Engineer: What surface does this antibody Fv cover on holo-[acyl-carrier-protein] synthase from Betaproteobacteria incertae sedis?

The target sequence is MIYGIGTDIVTISRIDKPLQRFGERFTARFLSAVERQSPPAQALQAAWVAKRFAAKEAFLKALGMGLAGPVRLVDLTICHDTAGRPYFEYTPSVAALLAERSIKTIHLSISDEQTLACAFVVMEC

The starting Fv is VH: QVQLVQSGAEVKKPGSSVKVSCKASGYTLKNYYMHWVRQAPGQGLEWIGYIFVRDGSAEYNQKFKDKATITADESTNTAYMELSSLRSEDTAVYYCARSEGSNAYWGQGTLVTVSS VL: DIQMTQSPSTLSASVGDRVTITCSASSSSDNFHWYQQKPGKAPKLLIYTPFFLQSGVPARFSGSGSGTEFTLTISSLQPDDFATYYCHQAYRNLNTFGQGTKVEVK

This is the structural model for those sequences.
């Protein structure tokens, strides 16, 4: 059964500006420690960051959460399998919340274009 | 677009109770948190608590734990906040609020006036 | 328990002034935001996470900060910016607002 779905679209320039101005002080607000250790080449960073921000926002929306809820964006990590498909890893506290709500499977899809990143999340229970 | 519509203003006597409603309208999911925030005249914002509408579980600011009771009716997408044992200090505008990702939605506010 | 302290409590300014409002948390703060409120209106989300401007917010607004210290800056105050500003933090299941900063006409 579908527990929830979430989508988010991010204009890459909204990421690029604060990324140029603040660097890691900016990304530390929403990227996990793991994600911050191995960023891509500078020319690719704005899109790379935008995709992760969109995915995490979509995750919150699928849970029915937002800025006032108990899940932090830094608790989520975007990973890729051997086929290059994205998926979430998350802290034990988020895992406990997902189990409490009987969420069994979480699907993630990410796409981007010249100026936009888009993410789509489906949670099954 | 989500809109939050609250019940109308109330005038109450000390010692009585009041129940404020907040109905979410537009295109909404049942898996969300509804927050309650108050603002006494000339004062700042105080967070009262929230409820997860799907299962009715609520959390409260310790200050309001014995004053407020937050409930929800999932079938009508309506949250309620009941204030008991009203005192003049409870005179305030009471807001419901909801966030979804980076979006924030606020009700129009409900003035509760407690006077003899 | 996280306490949020804003400085200043009241700020008198003229159109065109650069305005800076500070918010200090009693402990390290994640999930931090700024709200604007005008008299008789509900608060409006202005800045979130605390670097992103909400849709429709003018570019003269900016936010930054980390750890326990956060700032809201208006680069050139406009007539529409006279309002009260609140910092806000969500941590686990607790939410806290700062006491507010009223920006008023000098």
């Amino acid at each position: 059964m579908i527990y929830g779905i979430g989508t988010d679209i991010v204009t890459i320039s909204r990421i690029d500006k604060p990324l140029q101005r603040f660097g890691e002080r900016f990304t530390a607000r929403f990227l996990s420690a793991v994600e911050r250790q191995s960023p891509p080449a500078q020319a690719l960073q704005a899109a790379w960051v935008a995709k992760r921000f969109a995915a995490k926002e979509a995750f919150l929306k699928a849970l029915g959460m937002g800025l006032a809820g108990p899940v932090r964006l830094v608790d989520l990590t975007i990973c890729h399998d051997t086929a290059g498909r994205p998926y979430f890893e998350y802290t034990p506290s988020v895992a406990a919340l997902l189990a409490e709500r009987s969420i069994k499977t979480i699907h993630l899809s990410i796409s981007d274009e010249q100026t936009l990143a888009c993410a789509f999340v489906v949670m099954e229970c | 677009q989500v809109q939050l519509v609250q019940s109308g203003a109330e005038v109450k006597k000390p010692g009585s109770s009041v129940k404020v409603s907040c109905k979410a309208s537009g295109y909404t999911l049942k898996n969300y948190y509804m927050h309650w925030v108050r603002q006494a005249p000339g004062q700042g914002l105080e967070w009262i608590g929230y409820i997860f509408v799907r299962d009715g579980s609520a959390e409260y600011n310790q200050k309001f734990k014995d004053k407020a009771t937050i409930t929800a009716d999932e079938s009508t997408n309506t949250a309620y906040m009941e204030l008991s044992s009203l005192r003049s200090e409870d005179t305030a505008v009471y807001y419901c609020a909801r966030s979804e990702g980076s979006n924030a939605y606020w009700g129009q506010g409900t003035l509760v006036t407690v006077s003899s | 328990d996280i306490q949020m302290t804003q400085s200043p409590s009241t700020l008198s300014a003229s159109v065109g002034d650069r305005v800076t409002i500070t918010c200090s948390a009693s402990s390290s703060s994640d999930n931090f935001h700024w709200y604007q409120q005008k008299p008789g209106k509900a608060p409006k989300l202005l800045i979130y996470t605390p670097f992103f401007l909400q849709s429709g917010v003018p570019a003269r607004f900016s936010g930054s900060g980390s750890g326990t210290e956060f700032t809201l800056t208006i680069s050139s105050l406009q007539p529409d910016d006279f309002a009260t500003y609140y910092c806000h933090q969500a941590y686990r299941n607790l939410n806290t607002f700062g006491q507010g900063t009223k920006v008023e006409v000098k």

Analyst: The light chain (LC) covers a helical patch of phenylalanines and arginines. Both it and the heavy chain (HC) meet the target loop from Gly64 to Arg72. Every structure and binding effect here is a computer prediction, not a measurement. Numbering is sequential along each chain, and residues without HC or LC are the target's.

Engineer: The first round pairs HC N103V with LC Y48F. HC Asn103 has no steady contact, while framework LC Tyr48 hydrogen-bonds to Arg14 and packs against Leu67. Better binder, worse, or equivalent?

Analyst: Worse, as predicted. LC Phe48 touches Phe53 and Leu67 but lacks the hydroxyl for Arg14, and LC His33 loses its bond to the Leu67 backbone. Those losses may matter, though HC Val103, also without steady contact, could contribute.

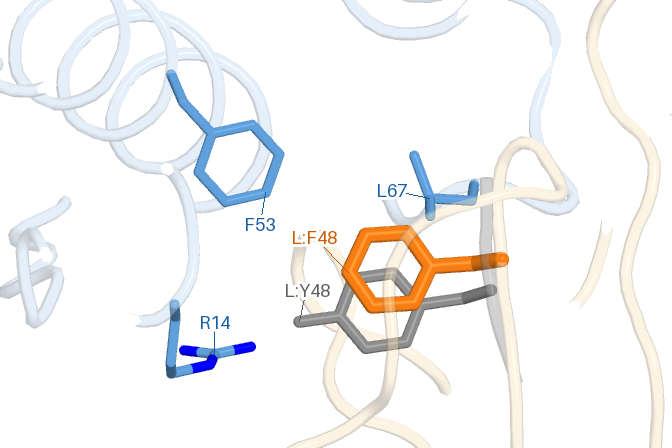
LC Y48F near Arg14, Phe53 and Leu67, with the old side chain gray, the new one orange and target residues blue. Dashes in these pictures mark polar contacts in a single prediction; a bond that most other predictions lack is treated as absent in the text.

Engineer: LC Phe51, in CDR-L2, lies against Phe22, Arg25, Phe26 and Arg29. Does LC F51W improve binding?

Analyst: No, predicted binding is far worse. Tryptophan keeps the other contacts but loses Arg25. Its larger ring probably fits this site poorly.

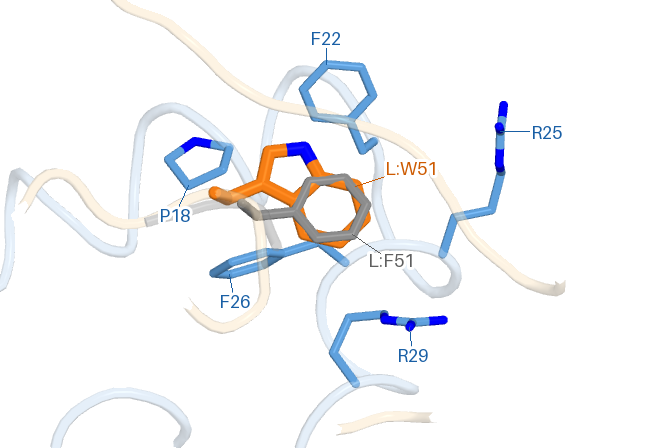
LC F51W among Pro18, Phe22, Arg25, Phe26 and Arg29.

Engineer: LC Asp30, in CDR-L1, forms a salt bridge with Arg72. Is LC D30G an improvement or a regression?

Analyst: A predicted improvement, so it joins the parent sequence. The salt bridge goes, but the backbones of LC Gly30 and LC Ser28 now bond to Arg29, and that of LC Ser29 to Arg72. Glycine's flexibility likely lets the loop settle against both arginines.

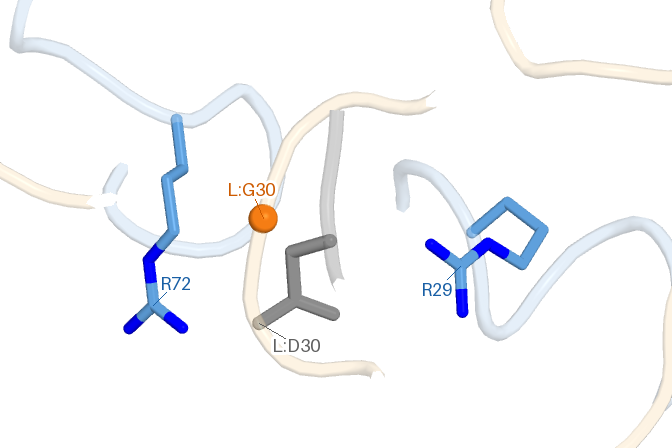
LC D30G with Arg29 and Arg72.

Engineer: Next, HC S57Y accompanies LC Y48F. HC Ser57 has no steady contact, and LC Tyr48 meets Arg14 and Leu67. Which way does binding move?

Analyst: Sharply downward in the prediction. HC Tyr57 finds no steady partner, the Arg14 bond again disappears, and LC Thr49 leaves Phe30. The missing hydroxyl is a suspect, but it isn't isolated.

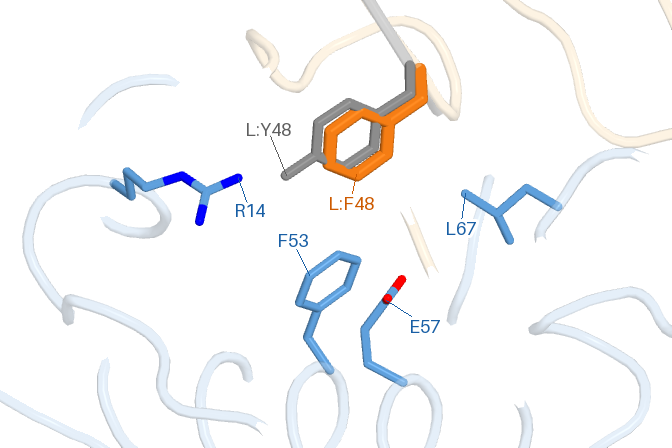
LC Y48F with Arg14, Phe53, Glu57 and Leu67.

Engineer: Take HC H35R with LC S28A. HC His35, in CDR-H1, rests on Ala68, and the LC Ser28 backbone bonds to Arg29. Stronger or weaker than the parent sequence?

Analyst: Weaker, by prediction. HC Arg35 still meets Ala68, but LC Ala28 only grazes Arg29, and HC Asn31 loses its bond to the Tyr3 backbone. A long, charged side chain may sit badly beside alanine, though either change could be responsible.

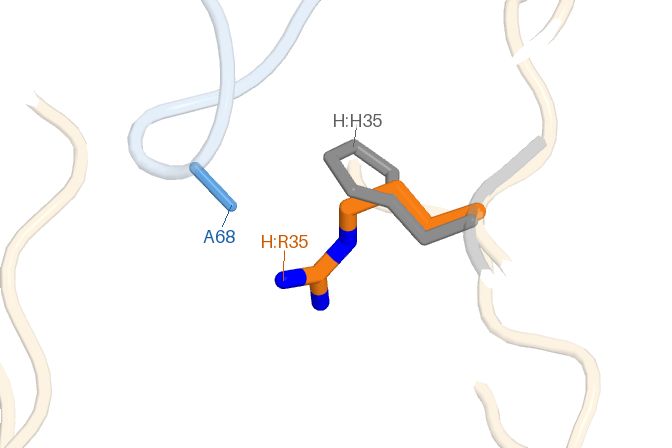
HC H35R beside Ala68.

Engineer: Evaluate HC E100Q with LC T49S. HC Glu100, in CDR-H3, brushes Lys61, Met65 and Gly66, while LC Thr49 packs against Arg29 and Phe30.

Analyst: A worse predicted binder. HC Gln100 keeps its faint contacts, while LC Ser49 loses firm packing. Threonine's methyl group may fill useful space, and removing a negative charge near Lys61 could also hurt.

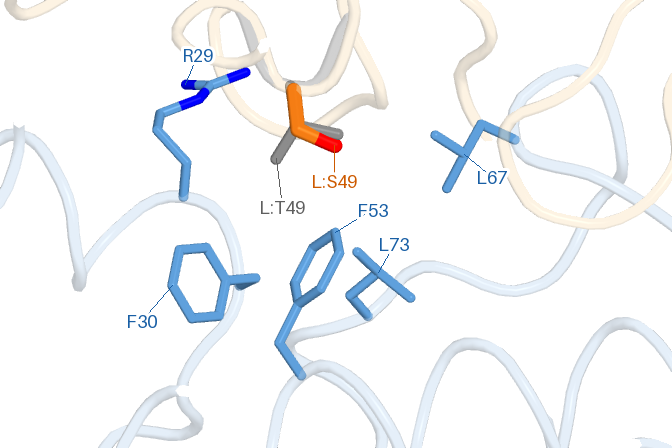
LC T49S with Arg29, Phe30, Phe53, Leu67 and Leu73.

Engineer: In CDR-H3, HC Ser99 makes a backbone-to-backbone hydrogen bond with Gly66, and HC Gly101 does so with Met65 and Leu67. Does HC S99T with HC G101Q help?

Analyst: No, modelled binding falls steeply. HC Thr99 keeps its bond, but HC Gln101 trades its backbone bonds for packing on Glu57 and Leu60, and HC Ser102 loses its bond to Glu57. The new side chain plausibly pries the backbones apart.

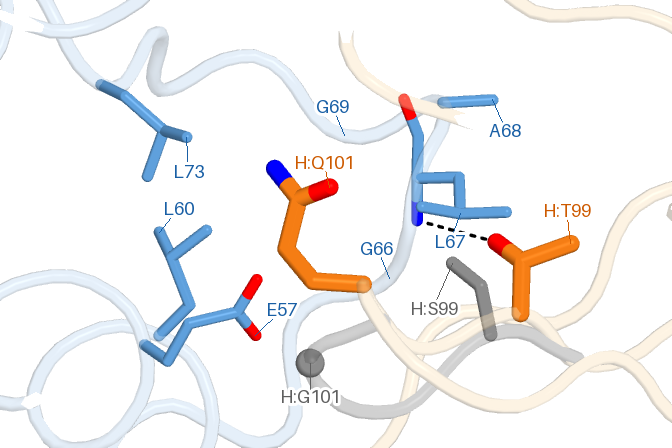
HC G101Q and HC S99T near Glu57, Leu60, Gly66, Leu67 and Ala68.

Engineer: HC Phe52, in CDR-H2, packs against Arg101, and LC Pro50 against Arg29. Is HC F52L with LC P50L an improvement or a regression?

Analyst: A predicted regression. Both leucines keep those partners, but LC Thr49 loses Phe30 and LC Ser66 loses Arg25. An aromatic ring may suit Arg101 better, or LC Leu50 may disturb its neighbours.

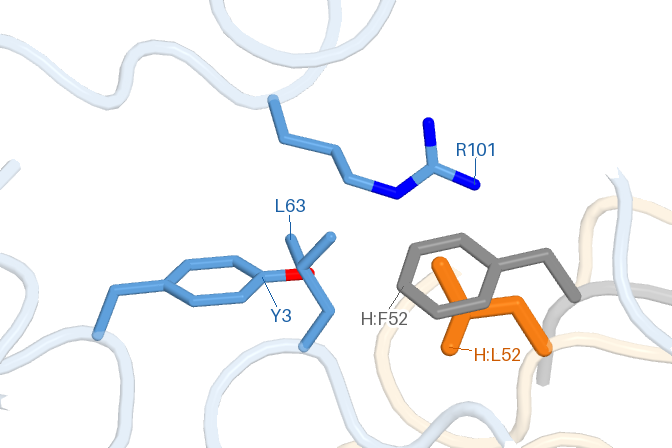
HC F52L with Tyr3, Leu63 and Arg101.

Engineer: Now LC P50V with LC N93G. LC Pro50 rests on Arg29, and LC Asn93, in CDR-L3, skims Pro70. Which direction?

Analyst: Upward in the prediction, and both enter the parent sequence. LC Val50 stays on Arg29, and LC Gly93 makes only light contact. LC Asn31 and LC Tyr91 gain packing on Arg72, and LC Tyr48 on Phe53. The loops may settle better, but neither change can be credited alone.

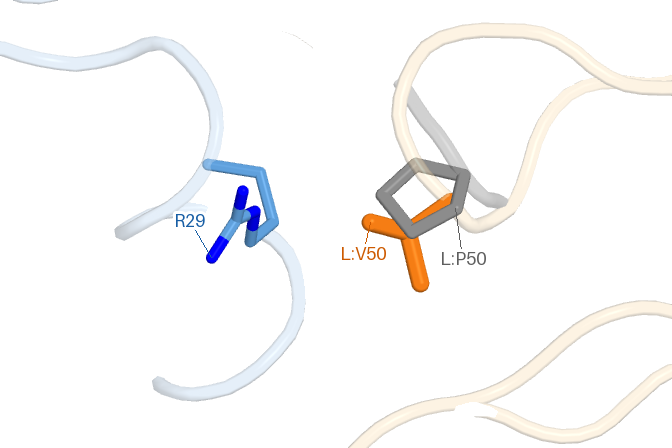
LC P50V beside Arg29.

Engineer: Consider HC G101Q with LC G93R. HC Gly101 bonds to Met65 and Leu67, and LC Gly93 brushes Ala68, Gly69 and Pro70. Stronger or weaker?

Analyst: Much weaker, as modelled. Both new side chains make only glancing contact. The backbone bonds at HC 101 and HC 102 vanish again, suggesting that glutamine disrupts this loop.

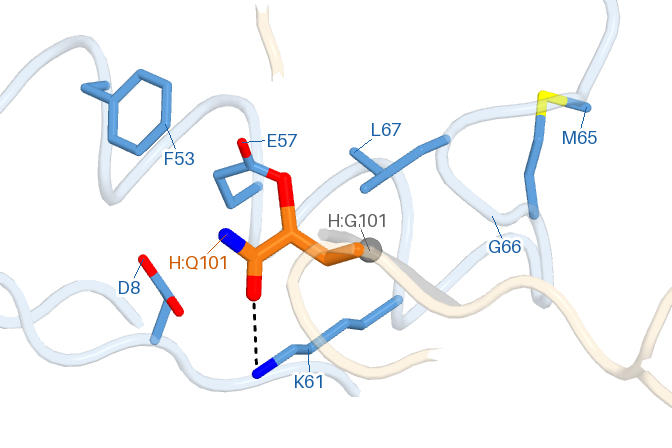
HC G101Q near Glu57, Lys61, Met65, Gly66 and Leu67.

Engineer: Evaluate HC Y32H with HC S99N. HC Tyr32 grazes Gly64, and HC Ser99 bonds to the Gly66 and Leu67 backbones.

Analyst: Equivalent in predicted binding, so the parent sequence stays. HC His32 gains a bond to the Gly64 backbone, while HC Asn99 keeps the Gly66 bond, touches Ala68 and drops the Leu67 bond. Gain and loss may cancel.

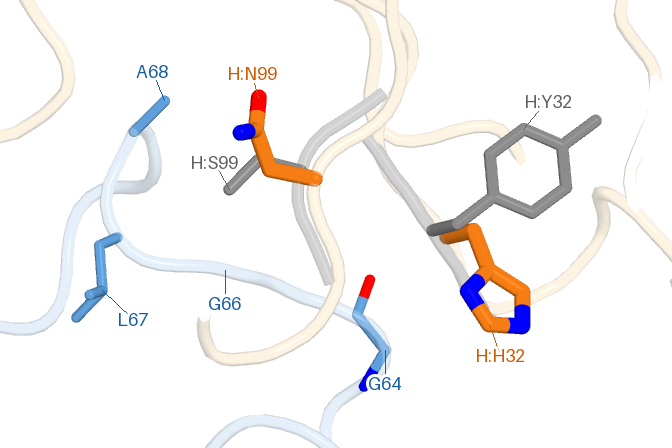
HC S99N and HC Y32H with Gly64, Gly66, Leu67 and Ala68.

Engineer: HC Gly101 holds Met65 and Leu67, while LC Tyr48 meets Arg14, Phe53 and Leu67. Does HC G101N with LC Y48F improve binding?

Analyst: No, it is predicted to be far worse. HC Asn101 bonds to Glu57 but forfeits glycine's backbone pairing, and LC Phe48 keeps only Leu67. Both losses probably count, though their shares are unknown.

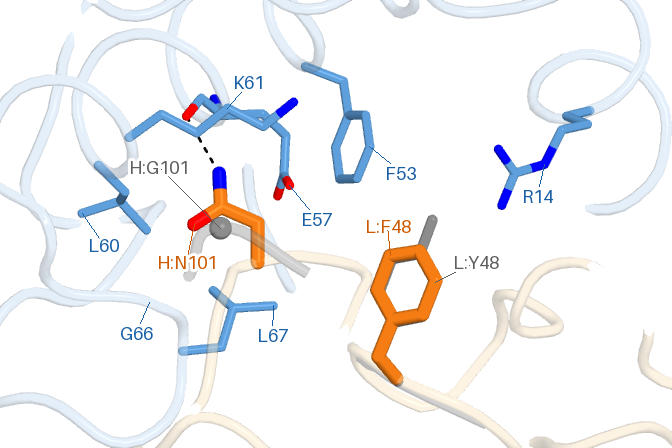
HC G101N and LC Y48F near Arg14, Phe53, Glu57 and Leu67.

Engineer: The backbones of LC Ser28 and LC Ser29 bond to Arg29 and Arg72, respectively. Is LC S28D with LC S29Q an improvement or a regression?

Analyst: Neither; predicted binding is on par, and neither is kept. LC Gln29 retains the Arg72 bond, which needs no particular side chain. LC Asp28 only brushes Arg29, forming no salt bridge.

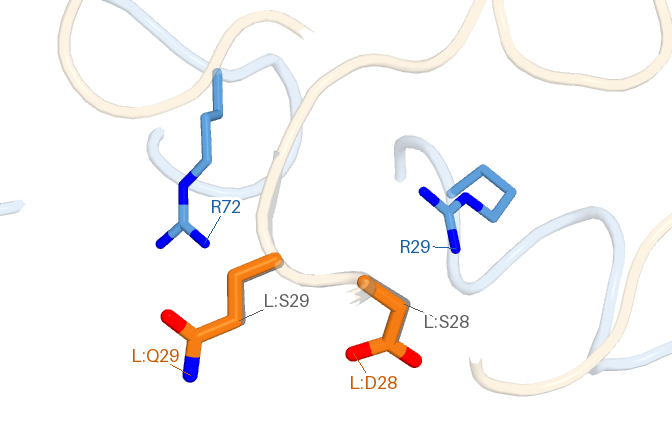
LC S29Q and LC S28D with Arg29 and Arg72.

Engineer: Take HC S99Y with LC R92W. HC Ser99 bonds to Gly66 and Leu67, and LC Arg92 skims Pro70. Which way does binding go?

Analyst: Downward, by prediction. HC Tyr99 packs along Gly66 to Ala68 but loses both bonds. LC Trp92 reaches Ser93, while LC Tyr91 leaves Arg72. The added bulk seems a poor trade for hydrogen bonds.

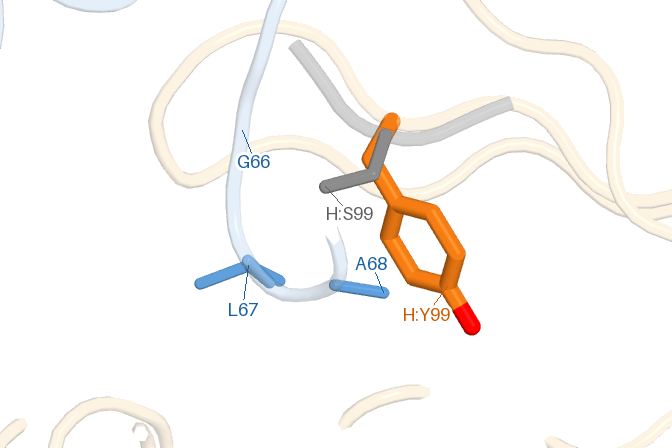
HC S99Y with Gly66, Leu67 and Ala68.

Engineer: Next is HC Y50F with LC Y48D. HC Tyr50 grazes Pro70, and LC Tyr48 contacts Arg14, Phe53 and Leu67. Stronger or weaker?

Analyst: Far weaker in the prediction, with no reliable placement of the binder, so new contacts are unknown. Swapping a ring for a charge beside Phe53 and Leu67 is a plausible cause.

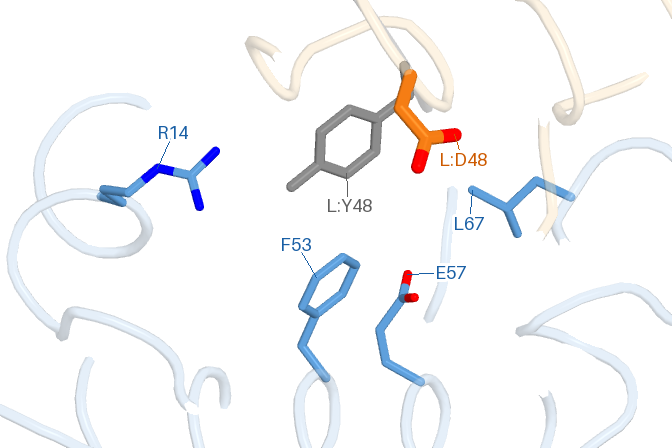
LC Y48D, laid onto the earlier design's pose, with Arg14, Phe53, Glu57 and Leu67.

Engineer: Evaluate LC N31Q with LC F52M. LC Asn31 bonds to the Leu67 and Val71 backbones and touches Arg72. LC Phe52 packs against Ile15, Phe26, Phe30 and Phe53.

Analyst: A better predicted binder, and both are kept. LC Gln31 bonds to the Leu67 and Leu73 backbones, LC Met52 packs against Arg14, Ile15 and Phe26, and the LC Gly65 backbone gains a bond to Arg25. Glutamine's reach or methionine's flexibility may improve the fit.

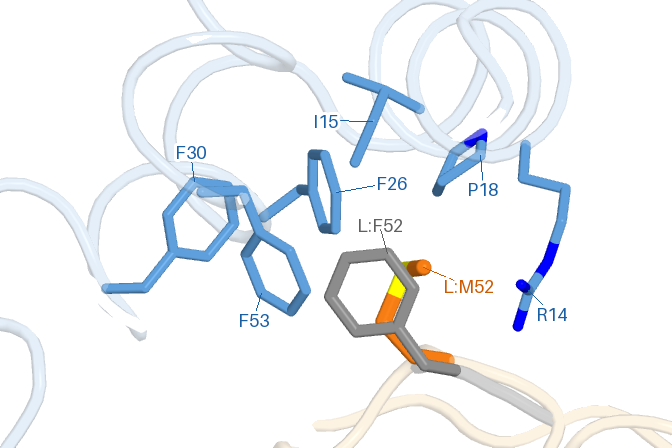
LC F52M among Arg14, Ile15, Pro18, Phe26, Phe30 and Phe53.

Engineer: Which design comes out best overall?

Analyst: That one, carrying LC D30G, N31Q, P50V, F52M and N93G. Its modelled interface is confident, and its predicted binding is far better than at the start.

Its sequence is VH: QVQLVQSGAEVKKPGSSVKVSCKASGYTLKNYYMHWVRQAPGQGLEWIGYIFVRDGSAEYNQKFKDKATITADESTNTAYMELSSLRSEDTAVYYCARSEGSNAYWGQGTLVTVSS VL: DIQMTQSPSTLSASVGDRVTITCSASSSSGQFHWYQQKPGKAPKLLIYTVFMLQSGVPARFSGSGSGTEFTLTISSLQPDDFATYYCHQAYRGLNTFGQGTKVEVK

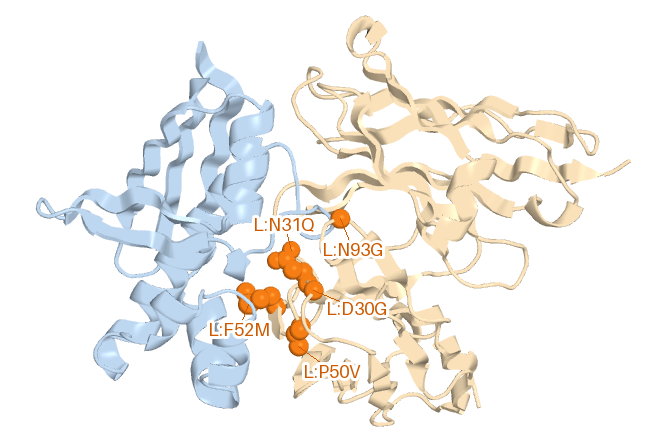
The final complex, with the target pale blue, the binder pale orange and side chains that differ from the start as orange spheres.

Engineer: So what does this target want from a binder?

Analyst: The predictions favor close backbone pairing with the loop around Leu67: glycine at HC 101, a small polar residue at HC 99, and an amide at LC 31. Near Arg29 and Arg72, they prefer glycine at LC 30 to a salt-bridging aspartate.

On the helical patch they favor fitted hydrophobic packing, with phenylalanine at LC 51 and, on evidence from paired changes, tyrosine at LC 48, threonine at LC 49, valine at LC 50 and methionine at LC 52. HC Tyr33 and HC Phe52 cover Arg101 in the final model.

They argue against tryptophan at LC 51 and, less directly, against side chains at HC 101, bulk at HC 99 and replacing LC Tyr48, although its Arg14 bond is absent from the final model.